Minibinder design against a Pseudomonas adhesin

The target was an adhesin from Pseudomonas, possibly a single domain of it.

Target sequence: MSLPYPEPPRENAPDLESTDQAVKIWISAITNPITPVRGATVERFPIADLLDAQNNVVKSGGTFTLVSPLPKPPNVTVQTQPGTAMNGYVKVENVQANITVVCRFTPHSPYSHLTGTYTLNIQPR

Starting design: NKEEEEAYYSKRFVLSIKDKEITDAKNLIRNMTPEQRERVRKLIAKKYGKKYSKKFSKAVKEVKAEQ

Folding the sequences together gives this model.
């Protein structure tokens, strides 16, 4: 059964996956500062992808690690999460004072040079 | 810019569904404001079809139920 013009929405997506080399990293946006109520927990699920020169996704794994503050405060959790994107996890529990948490996505070889930074600037009220 | 980010989210969500990677799909949604979720849903429907926009809506409901 065909639909009237204009063309009906397509049911299947085109091939969205790159066969080219990655040249850059894209990281999910964040709006800083974050101003939770004092004592709250802040939880974020940062995501990153590698892109080719045409902005198509080049599948790559990677790690998500804490850069600062070091040593890691006991109320801060930073973990790599599974997936075909690079998935991060950061949690700051019982926020009582200003804290800036800087994390890094590091792709696996051969793209380990295409790092990106994810910064969480928390200013509780 | 915001339009480019939302176009990227739309494309990436559909890729995640094609790859059967629900965790990737949900993480994209977790990175969107409620306003962005509605705009992305509409963009998915327009560019990729109702099948994918319905899957997006279902994934949004699942993320909300977890939060």

All structures and binding effects described here were predicted by computer, and none was measured.

In step 1, the predicted effect of R12→K, in the binder's first helix, was weaker binding. Like arginine, lysine lay against D49, on a target strand, and formed a salt bridge with it. The pose shifted, however, and binder K11 lost its hydrogen bond to the backbone of target N55 while binder L15 left target V57. Positive charge alone was apparently not enough to replace arginine.

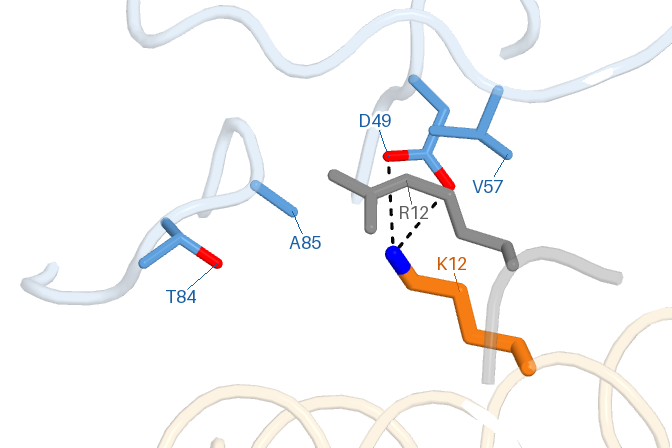
R12→K beside target D49, V57, T84 and A85, with the old side chain gray, the new one orange and target residues blue. In every panel, a dashed line is a polar contact in that particular model; the text counts only contacts that most of the models share.

For step 2, the model suggested that Y8→H, also in helix 1, left affinity higher than before. Histidine kept tyrosine's packing against target W26 and D49 and its hydrogen bond to D49. Nearby, binder R12 gained contacts with target T84 and A85, and binder L15 reached target K59. The smaller ring may have let the helix settle more closely. This design became the running best.

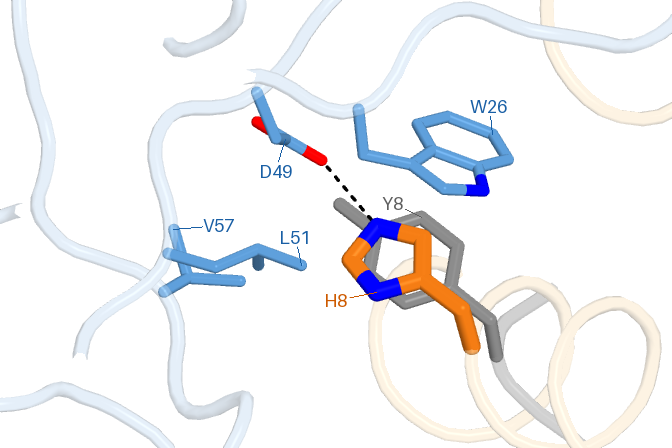
Y8→H with target W26, D49, L51 and V57.

When H8→E, R12→E and K51→S were introduced in step 3, the predicted complex was much weaker. The binder could not be placed reliably. Its K51, in helix 4, had only grazed target E11, whereas H8 and R12 had both bonded to target D49. Two carboxylates facing that aspartate would be expected to repel it, although the mutations were not separated.

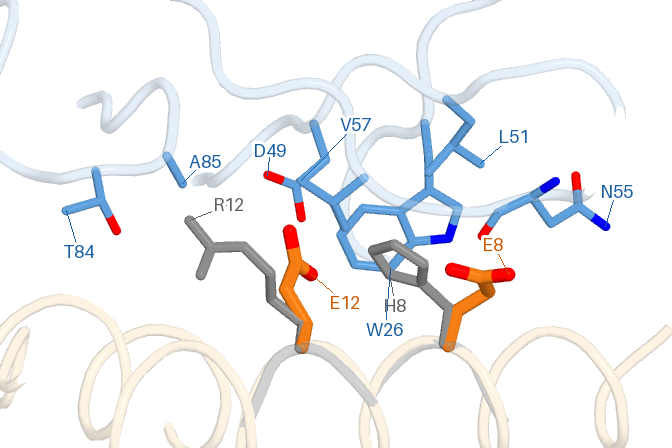
R12→E and H8→E laid onto the earlier pose, with target W26, D49, T84 and A85.

Step 4 combined N27→F and L28→M in helix 2 with N31→R in the following loop, and this variant was predicted to bind far less tightly than the running best. Phenylalanine traded a hydrogen bond to target N87 for packing against target F45, Q81 and N87. Methionine lost leucine's contact with target I47. Arginine bonded to the backbone of target A29, giving up asparagine's bonds to target S28 and the F45 backbone. The new contacts seemingly did not repay the losses, but no one mutation could be blamed.

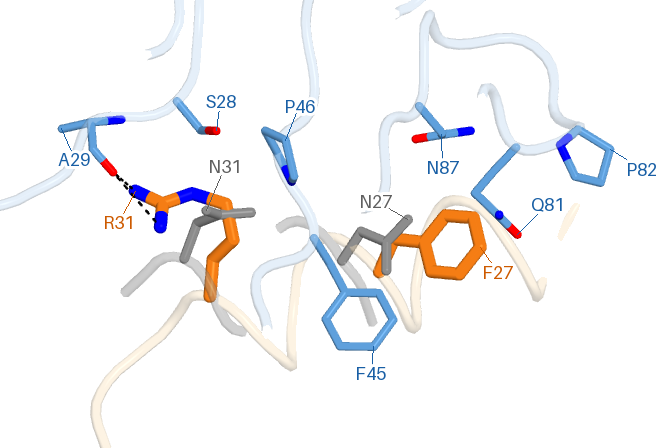
N31→R and N27→F with target S28, A29, F45, Q81 and N87.

Our calculations for step 5 indicated that H8→K strongly disfavored complex formation. Lysine still touched target W26 but no longer packed against or bonded to target D49, despite their opposite charges. A rigid ring with a hydrogen-bond donor, as in histidine or tyrosine, probably engaged both residues more readily than a flexible chain could.

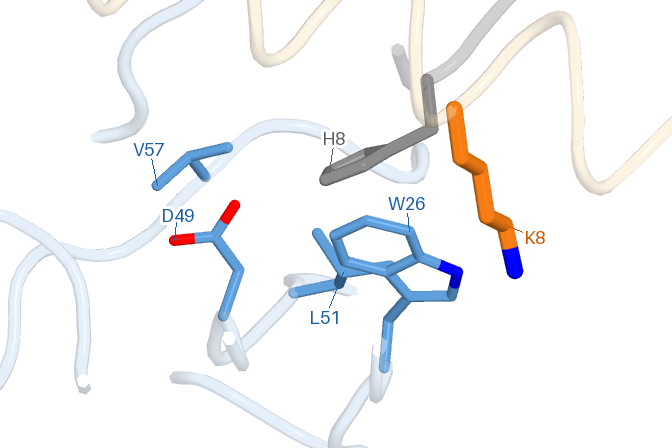
H8→K with target W26, D49, L51 and V57.

In step 6, the expected effect of H8→E with L28→I was much weaker binding. Isoleucine kept the contact with target I47, but the binder moved, and glutamate left target W26 and D49 to brush target L3 and Y5. Binder Y9 also lost target W26. Repulsion from D49 was a plausible cause, though a contribution from isoleucine could not be excluded.

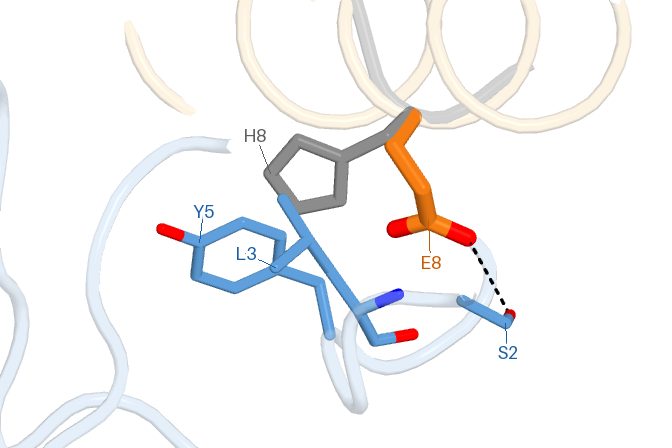
H8→E with target S2, L3 and Y5, the old binder laid onto the new pose.

For step 7, the model suggested that R12→N left affinity far lower than before. Asparagine made a hydrogen bond to target D49, but arginine's salt bridge, its packing on D49 and its contacts with target T84 and A85 were gone. The short side chain probably could not span the gap from the strand to that loop.

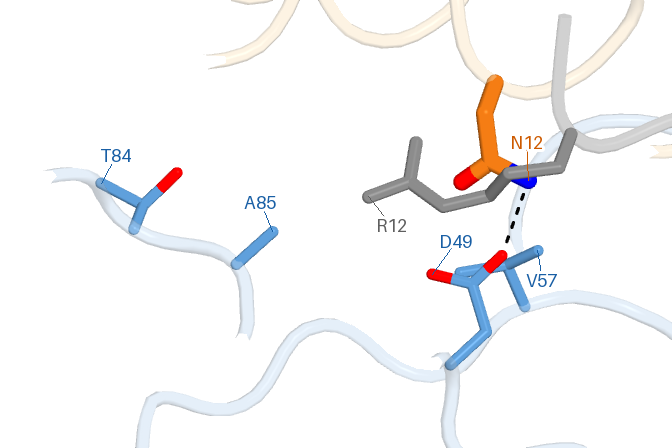
R12→N with target D49, V57, T84 and A85.

When R12→Q was introduced in step 8, the modelled complex was much weaker. The longer amide both touched and hydrogen-bonded to target D49, yet it formed no salt bridge and missed target T84 and A85. No other contacts changed, which pointed to arginine's own interactions as the loss.

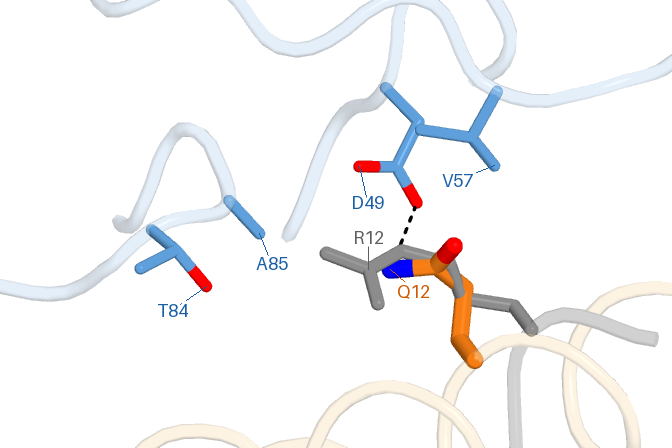
R12→Q with target D49, V57, T84 and A85.

The step 9 variant, carrying H8→A and D19→E in helix 1, was expected to bind far less tightly than the running best. Glutamate behaved like aspartate, pairing with target K59 while sitting near the like-charged target E17. Alanine touched target W26 but lost both interactions with target D49. That made the missing histidine the likelier cause, although neither mutation was tried alone.

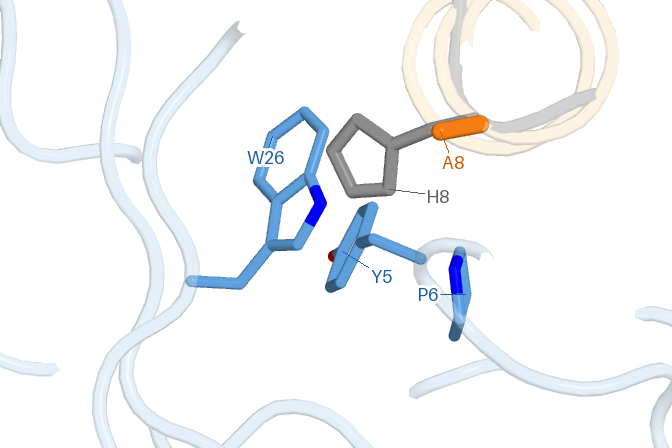
H8→A with target Y5, P6 and W26, the old binder laid onto the new pose.

Our calculations for step 10 indicated that L15→A, in helix 1, disfavored complex formation. Leucine had rested against target L16, V57 and K59, whereas alanine reached only L16. Binder R12 also lost its hydrogen bond to target T84. The methyl group presumably buried too little of this largely nonpolar patch.

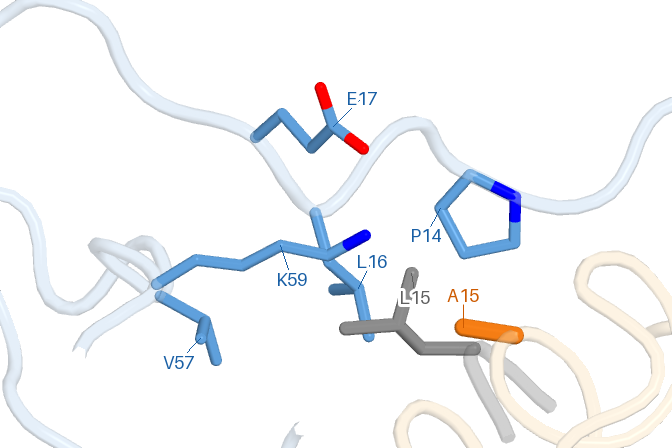
L15→A with target L16, E17, V57 and K59.

In step 11, the predicted effect of R12→W with G49→Q was much weaker binding. No dependable arrangement of the complex emerged. Tryptophan was bulky and could not supply the salt bridge to target D49. Binder G49 had made no lasting target contact, but replacing a loop glycine can strain a fold, so either mutation could have contributed.

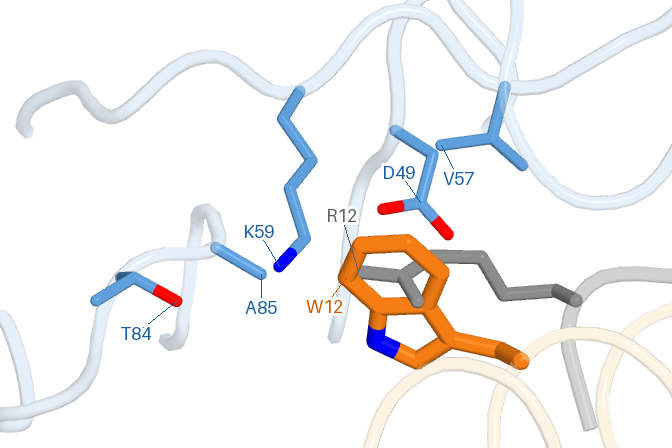
R12→W with target D49, V57, K59, T84 and A85.

For step 12, the model suggested that E4→K and R12→P left affinity far lower than before. The binder's position was again uncertain. Its E4 had not held any target residue, while proline removed arginine's contacts and probably disrupted helix 1. The two effects were not tested apart.

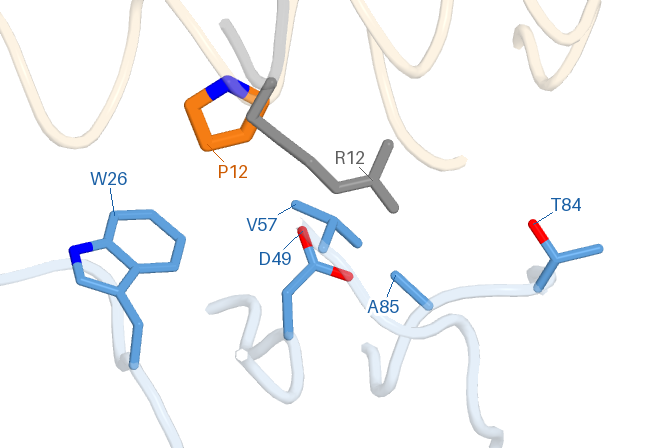
R12→P with target W26, D49, V57, T84 and A85.

When R12→D was introduced in step 13, the predicted complex was weaker. A negative charge replaced the salt-bridge partner of target D49, and binder H8 stopped packing on that residue. Binder E5 picked up a contact with target W26. The penalty was smaller than with the neutral amides, which the contacts did not clearly explain, so charge alone could not account for this position.

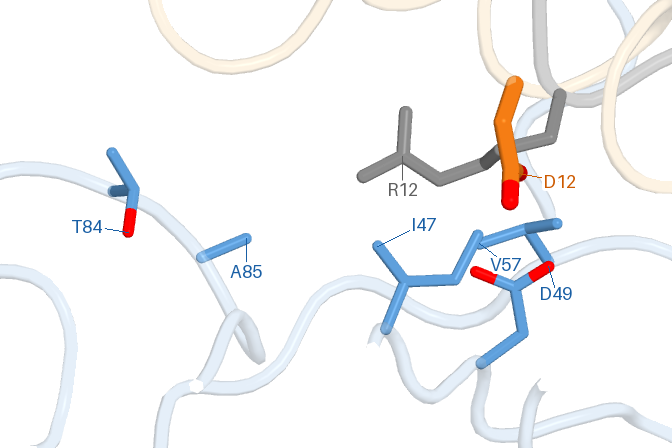
R12→D with target I47, D49, T84 and A85.

The step 14 variant, with R12→L and N31→E, was predicted to bind far less tightly than the running best. Glutamate gained a salt bridge to target R44 and a hydrogen bond to target Y118, and kept the bond to the target F45 backbone. Leucine lay against target W26 and D49 but offered the aspartate no polar partner. Losing arginine may have outweighed any gain at position 31, whose separate effect remained unknown.

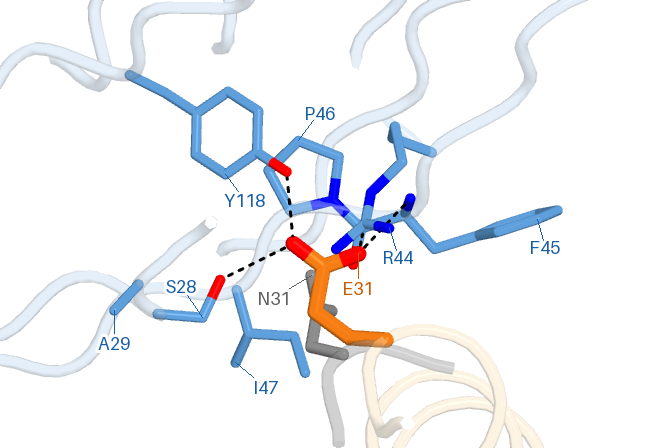
N31→E with target S28, R44, F45 and Y118.

Our calculations for step 15 indicated that L15→V disfavored complex formation. Valine touched target L16 and E17 but fell short of target V57 and K59, and binder R12 again lost its bond to target T84. As with alanine, reach seemed to matter as well as nonpolar character.

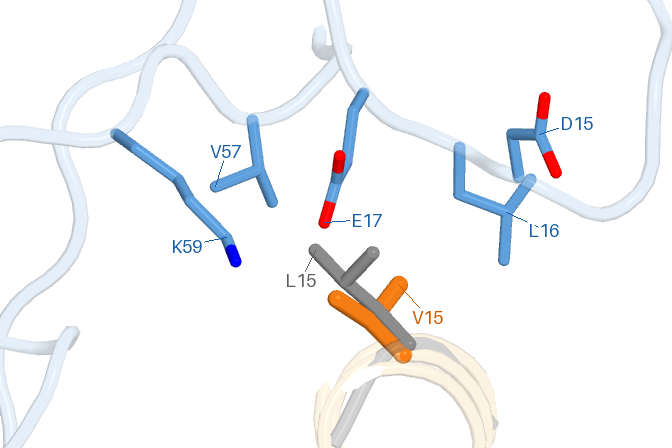
L15→V with target L16, E17, V57 and K59.

In step 16, the computed effect of L15→H with E21→D was much weaker binding. Aspartate, in the loop after helix 1, kept the contact with target T84 and added a hydrogen bond to it. Histidine retained only target L16 among leucine's partners. A polar ring may have suited that patch poorly, but the pairing left its share uncertain.

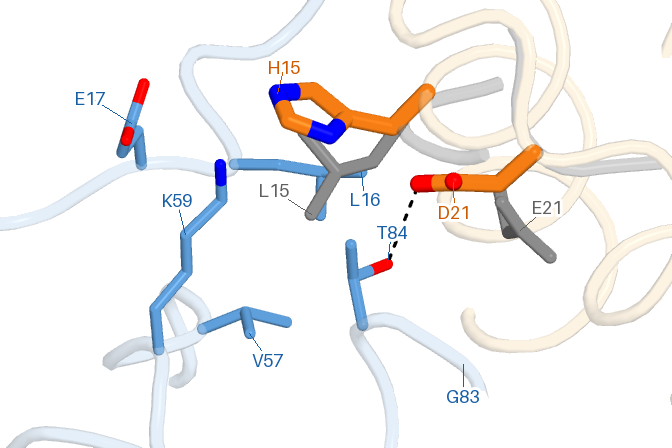
L15→H and E21→D with target L16, V57, K59 and T84.

For step 17, the model suggested that L28→F left affinity lower than before. Phenylalanine sat against target I47 just as leucine had, while binder Y48 lost target P14 and other contacts rearranged. The larger ring may have nudged the helices, but the contacts gave no clear reason.

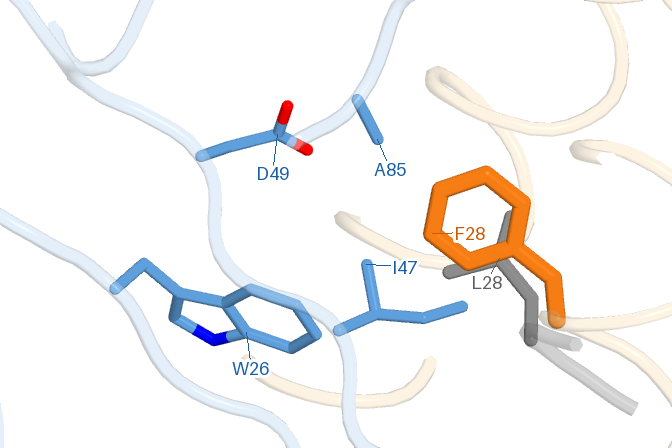
L28→F with target W26, I47, D49 and A85.

When D24→N in helix 2 and V40→L in helix 3 were introduced in step 18, the predicted complex was tighter. Aspartate had hydrogen-bonded to target T84, A85 and N87, whereas asparagine bonded to the backbone of target P82, as an amide can by donating to a carbonyl. Binder D19 and E21 gained hydrogen bonds to target T84, and binder R12 let go of it and settled against target I47. Position 40 stayed clear of the target, so any effect there was presumably through the fold. Neither mutation could be credited alone, and both entered the running best.

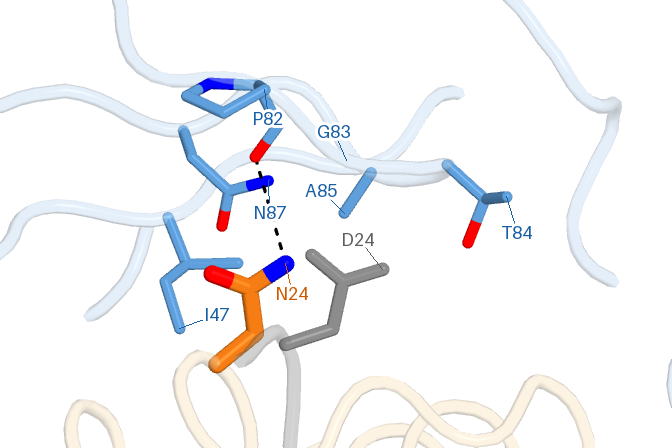
D24→N with target P82, G83, T84, A85 and N87.

The step 19 variant, with E5→D and S16→L in helix 1 and R37→L in helix 3, was predicted to bind more tightly than the running best. Glutamate had touched target A29 and bonded to its backbone, while the shorter aspartate hydrogen-bonded to target W26. Binder L16 only skimmed target I47, and binder L37 made no lasting target contact. Binder N31 moved from target F45 to R44. The tryptophan bond or a steadier fold may have helped, but the contributions were not separated. All three mutations were kept.

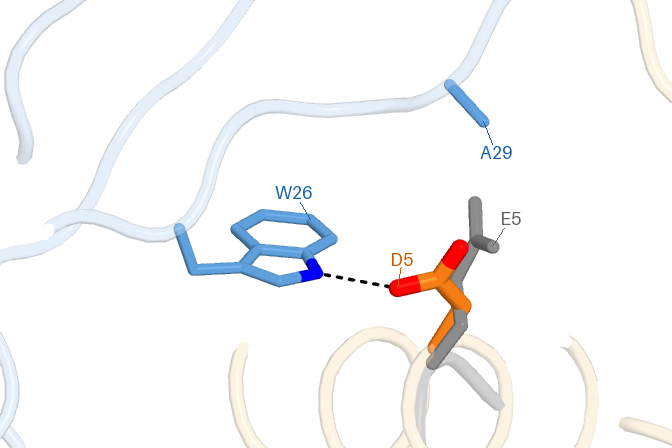
E5→D with target W26 and A29.

This was the best design overall, carrying E5→D, Y8→H, S16→L, D24→N, R37→L and V40→L. Its interface was modelled with confidence, and it was predicted to bind much better than the starting design.

Final design: NKEEDEAHYSKRFVLLIKDKEITNAKNLIRNMTPEQLERLRKLIAKKYGKKYSKKFSKAVKEVKAEQ

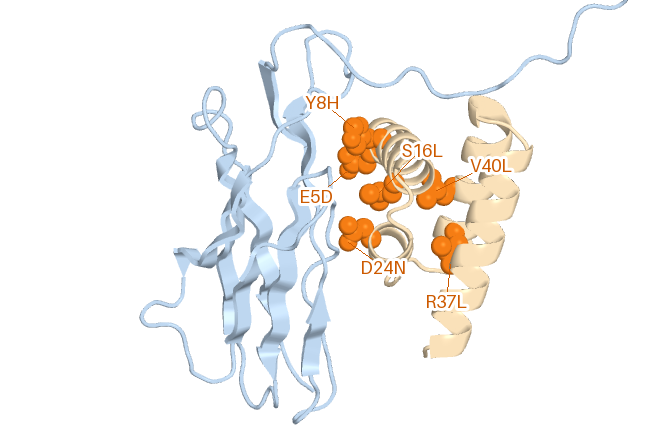
The whole final complex, with the target pale blue, the binder pale orange and side chains that differ from the start as orange spheres.

The predictions favored a binder whose first helix gripped the target strands bearing W26 and D49. Binder position 8 called for a ring that could pack on W26 and hydrogen-bond to D49, with histidine ahead of tyrosine. Position 12 called for arginine, which paired with D49 and reached target A85. Position 15 did best with leucine against target L16, and position 28 with leucine rather than phenylalanine. Binder D19, E21 and N24 supplied polar contacts to the target loop from P82 to T84, and binder D5 bonded to target W26, although N24 and D5 were only seen to help in combination with other mutations.

The predictions argued against any tested replacement of binder R12, even lysine, against losing the ring at position 8, against shortening L15, and against placing acidic side chains opposite target D49.